# Nanobody mutations against a Eubacteriales MerR-type protein

The target is an HTH merR-type domain-containing protein from Eubacteriales. The site lies in its N-terminal region, where helices, short strands and loops present a mix of acidic and hydrophobic side chains.

Target sequence: MSQKEDRLMSIGEIAKSLGITRRIILNYEEKNLLQADVKDGATGNRYYLADSLTKIRTIRVLQNLGLSLDDIQAYYDGTTDMEPMIERLEKLRDELNLNIEKLKQRVKSDNDFELHTVTIPEQTIYRRTMRADTVEQRKEHLRDIIPDAMRKYGSDTSKRMYFIEYPLDDPNLISYCIAVPPQSEGEYIHRLPEEKALCIFYHGSYESIPDIRDRLITYAKEHGFSLKGTCRHIYLEGPPAHTDPSKFITQVALLVE

Starting nanobody (VHH) sequence: EVQLVESGGGVVQPGGSLRLSCAASGSDFNITVGAWYRQAPGKQRELVALITRGGRILSADSVKGRFTISRVNAKDTVYLQMNSLRPEDTALYYCYMSQRGYFGNEMYWGQGTLVTVSS

Backbone model:
């Protein structure tokens, strides 16, 4: 491996080594994403040190993640403001994390009361707080709040997490929380810290969640967990993706010390 | 700012020798590839010889056995020893150096040093 790093390779050898075409490599050069280490104008030959393989692999990984060549060019230009690239990568990370969690829950059958201790990462949210006495009132509030977050901050709940949170001693005082880009500013924007939680992934209708929460509280007390007094319902699957309540997946989380 | 400073060009008779030198000025410079190119009037710039950090050398067929490229890393300097010079070696000789930067290759060219081989 280290002896190969000083190896001088033709464009054909690079293409063969990576299983890609010469056209792809030349396109990267046209976009200034790659430069031959040496060009011979008389013969037209292009030579690359073998560490160019790593750069090309990285470019292809970034393309497969959904970045445009222009985005990748800005990353490798080194002379441009990197903040837009960071924001785009953070967006892709958040979308990937959400999809991974949704897939984990689809694979798992909720046949048992299975508890997890998790770390919920810090996030920036659009938060609105109001009283709701029923599940139907919560649904009505979300139908107004989610589009408002999307319009104001570009938050798309197919790509970004949303949840409610409430104090355990006043569970009808509901904070509706919609994840937004980290740089968002404005009225109702809050930065939530990293939190630890005891949680269960519940498959079923929203009306049954209070029973699940009460069982989780009982378990936490019996096993010596220190509750912070806040509960979250993180909606992983539900309307409009599903209309059958038995298909809903909600992470019921108690914040702990 | 990095600048490449070439020296050692001049007029020499056929069969003679010259030694070209190219040094990088400025901050610390970690040469990945050092090379010499040449361009005769009306011709494309051609690679004469290159040397990698690990000492791997590639030379044009037209100069093999006559020209030797070398480098001294501690001085950020690349040399071209030219022996058995021929009139067809007459050209403007350019130093080239590259290094790996954070986001990509940083590539530098000298302004050229003239080598004239004539009787």
């Amino acid at each position: 491996m280290s002896q190969k790093e000083d190896r001088l390779m033709s464009i054909g050898e690079i293409a063969k080594s990576l299983g890609i075409t010469r056209r792809i490599i030349l396109n990267y050069e046209e976009k200034n994403l790659l430069q031959a280490d040496v060009k011979d104008g008389a013969t037209g030959n292009r030579y690359y040190l073998a560490d160019s393989l790593t750069k090309i692999r990285t470019i292809r990984v970034l393309q497969n993640l959904g970045l445009s060549l222009d985005d990748i060019q800005a990353y490798y230009d080194g002379t441009t403001d990197m903040e837009p690239m960071i924001e785009r990568l953070e967006k892709l990370r958040d979308e990937l994390n959400l999809n991974i969690e949704k897939l984990k829950q689809r694979v798992k059958s909720d046949n048992d009361f299975e508890l997890h201790t998790v770390t919920i990462p810090e996030q920036t949210i659009y938060r609105r707080t109001m009283r709701a006495d029923t599940v139907e009132q919560r649904k009505e509030h979300l139908r107004d709040i989610i589009p408002d977050a999307m319009r104001k901050y570009g938050s798309d709940t197919s790509k970004r997490m949303y949840f409610i949170e409430y104090p355990l001693d006043d569970p009808n005082l509901i904070s509706y929380c919609i994840a937004v880009p980290p740089q968002s500013e404005g009225e109702y924007i809050h930065r939530l810290p990293e939190e630890k939680a005891l949680c269960i992934f519940y498959h079923g209708s929203y009306e049954s969640i209070p029973d699940i929460r009460d069982r989780l509280i009982t378990y936490a007390k019996e096993h010596g967990f220190s509750l912070k007094g806040t509960c979250r319902h993180i909606y992983l699957e539900g309307p409009p993706a599903h209309t059958d309540p038995s298909k809903f997946i909600t992470q019921v989380a108690l914040l702990v010390e | 700012e990095v600048q490449l400073v070439e020296s050692g060009g001049g007029v020499v008779q056929p069969g003679g020798s010259l030694r070209l030198s190219c040094a990088a000025s400025g901050s610390d410079f970690n040469i990945t590839v050092g090379a010499w190119y040449r361009q005769a009037p009306g011709k494309q710039r051609e690679l004469v010889a290159l040397i990698t950090r690990g000492g791997r050398i590639l030379s044009a067929d037209s100069v093999k056995g006559r020209f030797t490229i070398s480098r001294v890393n501690a001085k950020d300097t690349v040399y071209l020893q030219m022996n058995s010079l021929r009139p067809e070696d007459t050209a403007l000789y350019y130093c080239y150096m590259s290094q790996r930067g954070y986001f990509g290759n940083e590539m530098y060219w000298g302004q050229g040093t003239l080598v004239t081989v004539s009787s």

All structures and outcomes here are computed predictions, and none has been checked by experiment. Numbering runs sequentially along each chain and follows no antibody scheme. Residues belong to the nanobody unless identified as the target's.

## Trial 1: G54Q and G104Y

In CDR2, the G54 backbone hydrogen-bonds to target D6, while G104 in CDR3 only grazes target K55. The double mutant is predicted to bind worse than the starting design, which remains the running best.

No reliable binding geometry emerges. One or both glycine sites may be unable to accommodate these particular bulky replacements.

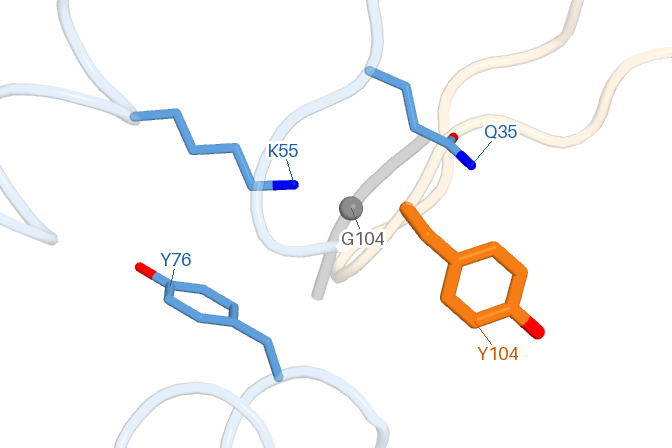
G104Y near target Q35, K55 and Y76, with the old side chain gray, the new one orange and target residues blue. Only one of the repeated predictions is pictured each time, with dashes for its possible hydrogen bonds; the description keeps to bonds found in a majority of the models.

## Trial 2: F103L and M107I

Both positions are in CDR3: F103 rests against target Y76 and G78, and M107 against target Q35. Together, the mutations are predicted to destabilize the complex, and they are dropped.

The variant's placement is too uncertain to read contacts from. Keeping both side chains hydrophobic is apparently not enough.

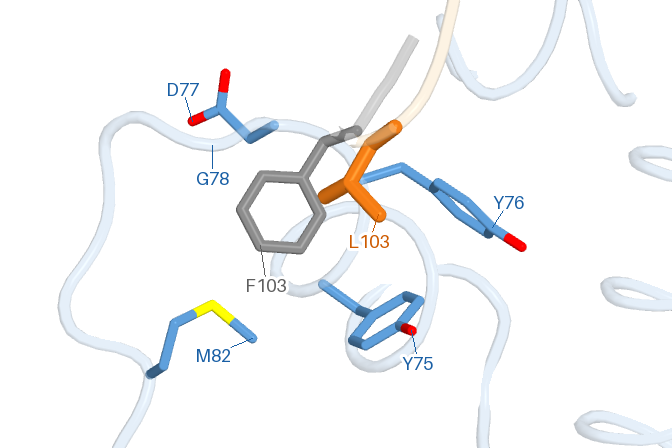
F103L laid onto the earlier pose, beside target Y76, D77 and G78.

## Trial 3: R56T and F103I

R56 in CDR2 brushes target D6, R7 and L8, and F103 lies on target Y76 and G78. Predicted binding is worse, so the starting design stays.

Again there is no dependable pose. An aliphatic residue may be a poor substitute at 103, although neither attempt changes that position alone.

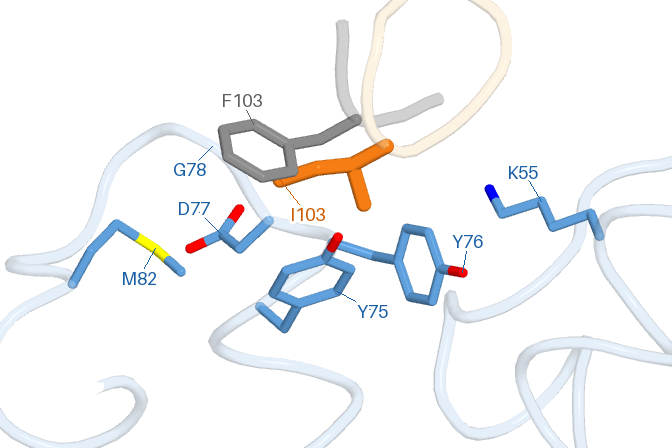
F103I laid onto the earlier pose, near target K55, Y76 and G78.

## Trial 4: R100N and F103H

R100 in CDR3 forms salt bridges with target D37 and D51, while F103 meets target Y76 and G78. This pair is predicted to bind worse and is not kept.

The new contacts cannot be assigned. Removing a positive charge beside two carboxylates is a plausible cost, but the histidine may also contribute.

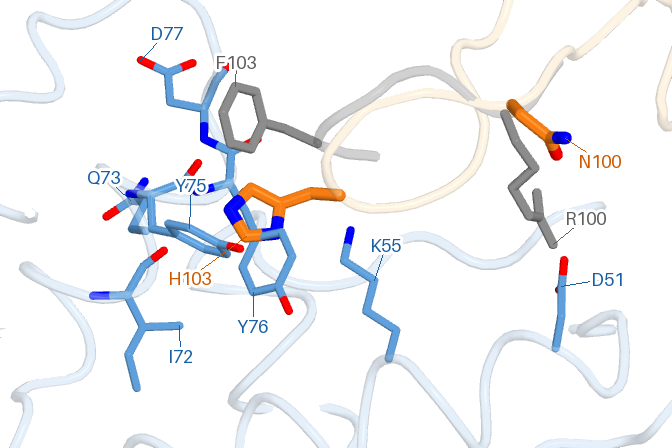
F103H and R100N laid onto the earlier pose, with target D51, K55 and Y76.

## Trial 5: G54S and F103N

G54 reaches target D6 through its backbone, and the F103 ring sits against target Y76 and G78. The variant is predicted to bind better and becomes the running best.

S54 keeps the backbone bond, adds another hydrogen bond to target D6, and touches target Q3. Nearby, the R53 backbone now bonds to target D6 and R56 to the backbone of target Q3, while T32 meets target M1. N103 only skims target K55, Y76 and D77. The gain could come from a tighter CDR2 network, a more polar CDR3 tip, or both.

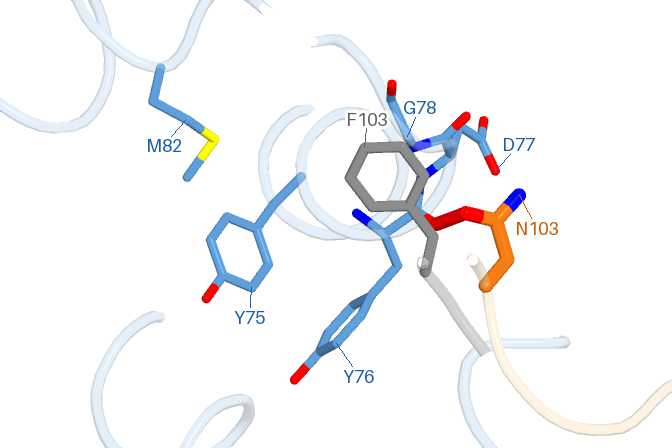
F103N beside target Y76, D77 and G78.

## Trial 6: V33I and G104L

In the running best, V33 in CDR1 contacts target L49, and G104 has no lasting partner. These mutations are predicted to stabilize the complex, and both are carried forward.

I33 spans target D37, V38 and L49, while L104 settles against target N32, L34 and Q35. N103 also gains a hydrogen bond to target K55. Both larger side chains probably fill unused space, though their contributions cannot be separated.

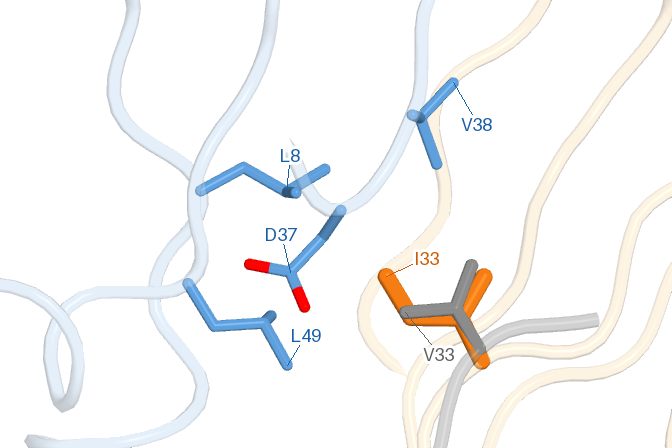
V33I among target L8, D37, V38 and L49.

## Trial 7: Y96H and L104I

Y96 in CDR3 hydrogen-bonds to the backbone of target D37, and L104 covers target N32, L34 and Q35. The result is predicted to bind far worse, leaving the running best unchanged.

H96 hardly reaches target D37, and I104 retains only target Q35. L47 loses target V38, and N105 loses its backbone bond to target Q35. Histidine is probably too short to replace the tyrosine hydroxyl, and β-branched isoleucine may fit less well than leucine.

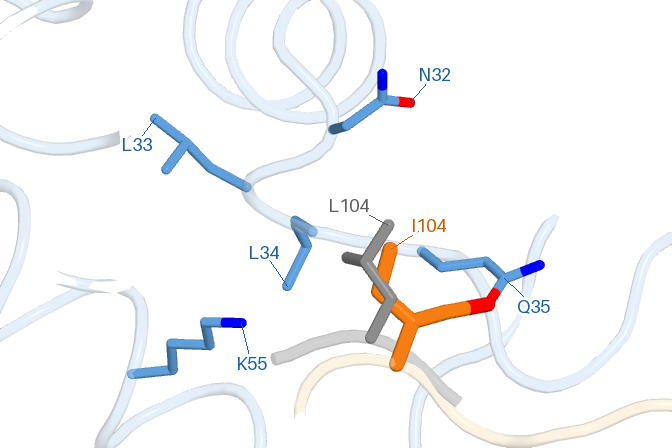
L104I near target N32, L34 and Q35.

## Trial 8: S54A and N105G

S54 hydrogen-bonds to target D6. N105 in CDR3 bonds to target D37 and, through its backbone, to target Q35. Trimming both is predicted to destabilize the complex, and neither mutation is kept.

The backbone bonds survive, but both side-chain bonds to the aspartates disappear. New contacts from Q44 to target A42 and from R100 to target S52 seem not to compensate. Glycine may also loosen CDR3.

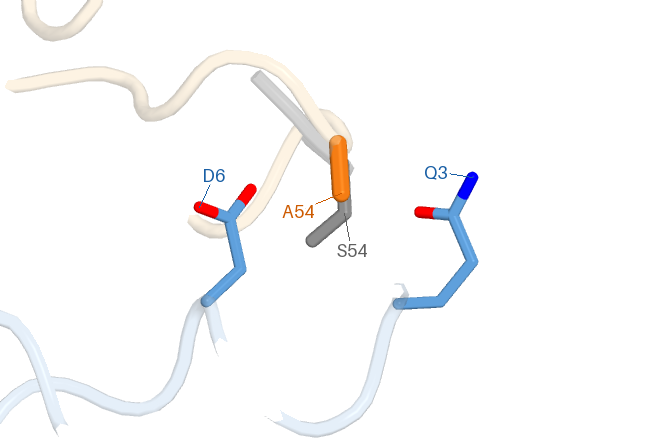
S54A next to target Q3 and D6.

## Trial 9: T52Y and Y102D

T52 in CDR2 sits against target D6 and hydrogen-bonds to it, while Y102 in CDR3 leans on target T79. Binding is predicted to be far worse, and the pair is discarded.

The variant has no trustworthy placement. Tyrosine may crowd CDR2 around target D6, and the new aspartate may be repelled by an already acidic site.

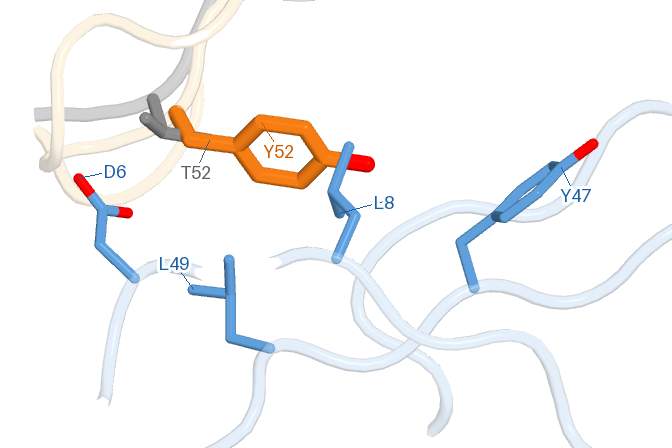
T52Y laid onto the earlier pose, with target D6, L8, Y47 and L49.

## Trial 10: R100F and Y102I

R100 pairs with target D37 and D51, and Y102 touches target T79. This variant is predicted to bind worse than the running best, which stands.

F100 makes only glancing contact with target L49 and D51, I102 finds no stable partner, and L104 loses target N32. The missing salt bridges are a likely cause, consistent with trial 4.

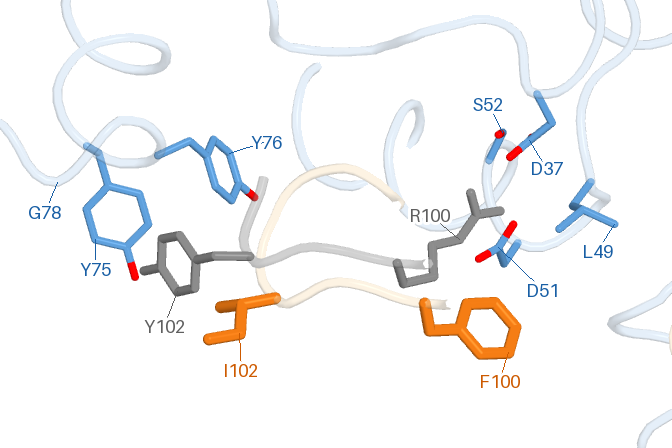
R100F and Y102I with target D37, L49, D51 and G78.

## Trial 11: L50Y and L104T

L50 in CDR2 lies over target L8 and V38, and L104 over target N32, L34 and Q35. The mutations are predicted to destabilize the complex and are set aside.

Y50 keeps the same partners, but T104 no longer engages the target. The bonds from N103 to target K55 and from the N105 backbone to target Q35 also go. These losses seem to outweigh new packing of I33 on target L8 and Y37 on target K39, suggesting that leucine helps seat CDR3.

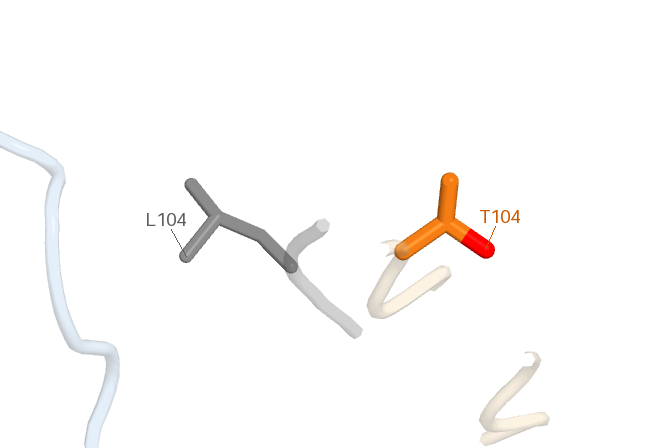
L104T with the old binder laid onto the new pose and no target residue close enough to draw.

## Trial 12: S54G and M107L

S54 bonds to target D6 through both backbone and side chain, and M107 contacts target Q35 and D37. Predicted binding is about the same, so the running best is retained.

G54 keeps the backbone bond, and L107 still meets target Q35. R53 loses its bond to target D6, and R56 its contact with target R7. The serine hydroxyl thus looks dispensable here, which hints that N105G was the costlier mutation in trial 8.

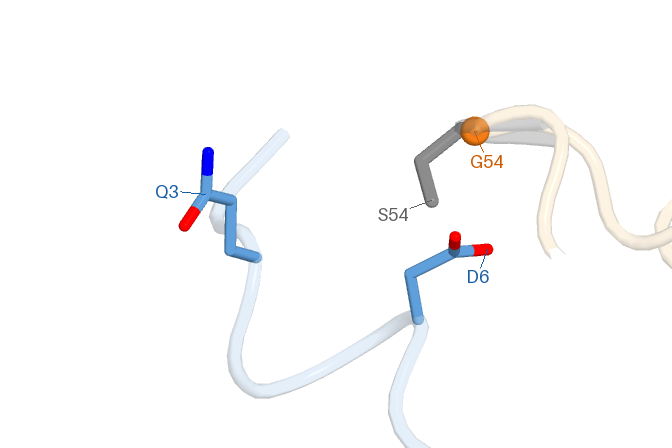
S54G beside target Q3 and D6.

## Trial 13: I31P and N105R

I31 in CDR1 makes no persistent contact, while N105 hydrogen-bonds to target Q35 and D37. The pair is predicted to stabilize the complex, giving a new running best.

R105 preserves the backbone bond to target Q35, forms salt bridges with target D37 and D51, and hydrogen-bonds to target S52. A long cationic side chain in this acidic patch is the likely benefit. P31 stays off the interface, though it could influence the shape of CDR1.

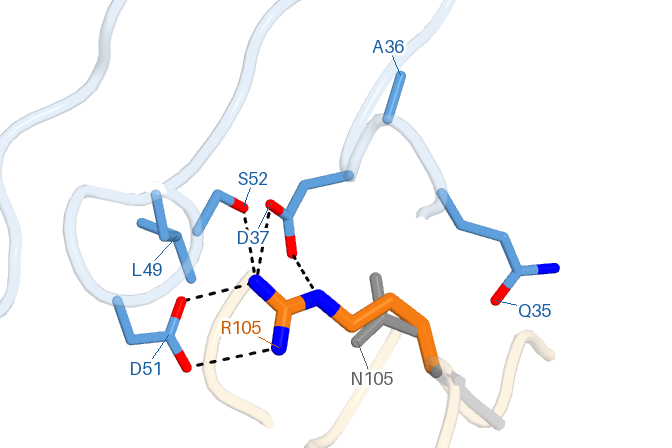
N105R among target Q35, D37, D51 and S52.

## Trial 14: N103T and R105K

N103 now bonds to target K55 through backbone and side chain, and also to the backbone of target Y76. R105 engages target Q35, D37, D51 and S52. These conservative mutations are predicted to make binding worse and are not adopted.

T103 loses the side-chain bond to target K55. K105 holds target Q35 and D37 but misses D51 and S52, and I33, R53 and L104 also shed contacts. Lysine probably cannot span the patch as arginine's broad guanidinium group does.

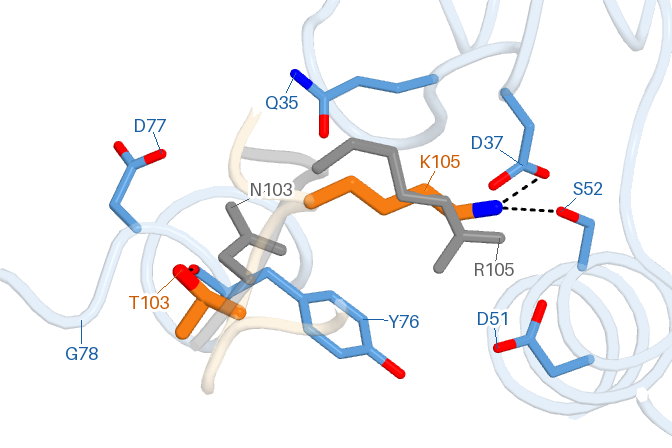
R105K and N103T with target D37, D51, S52 and Y76.

## Trial 15: L50F and N103M

L50 covers target L8 and V38, while N103 hydrogen-bonds to target K55 and Y76. The combination is predicted to destabilize the complex severely, and the running best stays.

F50 keeps leucine's partners. M103 retains its backbone bond to target K55 and still touches target Y76, but the amide's hydrogen bonds vanish. I33, Q44 and R53 lose contact with target V38, G41 and D6, respectively. Lost polar bonds, a bulkier residue at 50, or both may shift the nanobody.

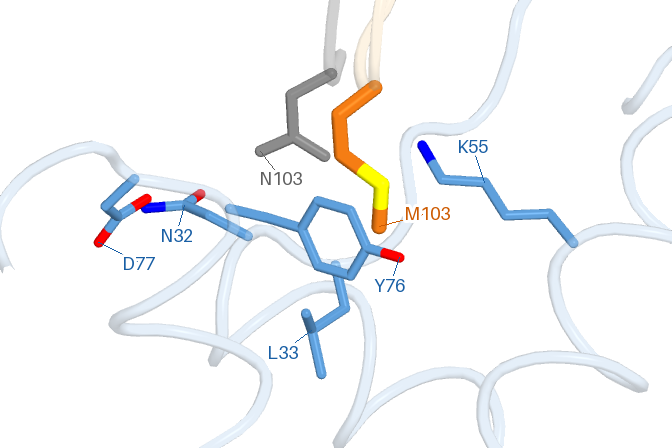
N103M near target K55, Y76 and D77.

## Trial 16: R56N and R100K

R56 rests on target R7, and R100 now forms its salt bridge with target D51 alone. The prediction is essentially unchanged binding, and the mutations are not carried forward.

K100 maintains that salt bridge, while N56 lightly brushes target Q3, D6 and R7. T52 gains contact with target L8 as L58 loses it, and R105 loses its bond to target S52. Positive charge seems to matter more at 100 than arginine's exact shape.

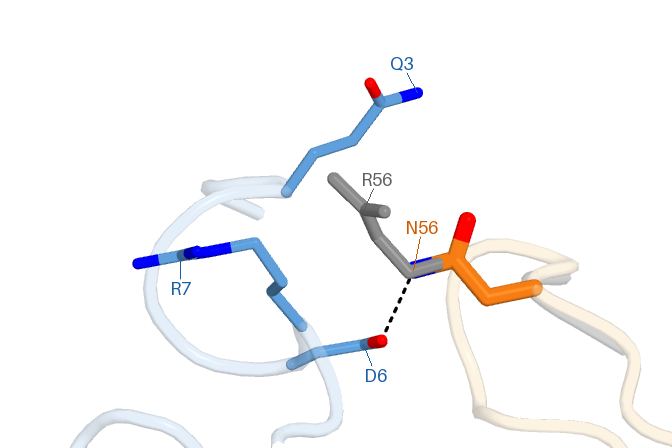
R56N beside target Q3, D6 and R7.

## The overall best design

The best design comes from trial 13 and carries I31P, V33I, G54S, F103N, G104L and N105R. It is predicted to bind far better than the start, with moderate confidence in the modelled interface.

Final sequence: EVQLVESGGGVVQPGGSLRLSCAASGSDFNPTIGAWYRQAPGKQRELVALITRSGRILSADSVKGRFTISRVNAKDTVYLQMNSLRPEDTALYYCYMSQRGYNLREMYWGQGTLVTVSS

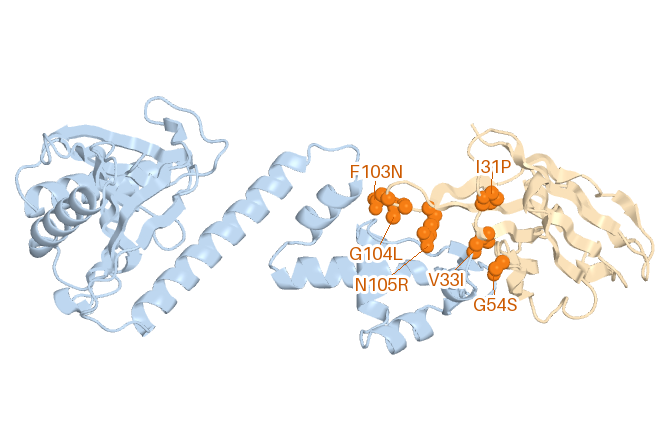
The final complex, with the target pale blue, the nanobody pale orange and side chains that differ from the start as orange spheres.

## What the predictions favor

Because mutations come in pairs, preferences at single positions are inferences. The predictions favor positive charge facing target D37 and D51, with arginine at 105 and arginine or lysine at 100. They also favor aliphatic packing: I33 on target V38 and L49, L50 on target L8 and V38, and L104 on target N32, L34 and Q35.

Hydrogen bonds complete the interface, from N103 to target K55 and Y76, Y96 to the backbone of target D37, and T52 to target D6. Framework residues Y37, Q44, R45 and L47 line target V38 to G41, but are never varied. Position 54 accepts serine or glycine, 56 tolerates asparagine, and 107 tolerates leucine.

The predictions disfavor removing the charge at 100, shortening 96 or 105, and placing β-branched residues at 104, hydrophobic residues at 103, or aromatic rings at 50 or 52.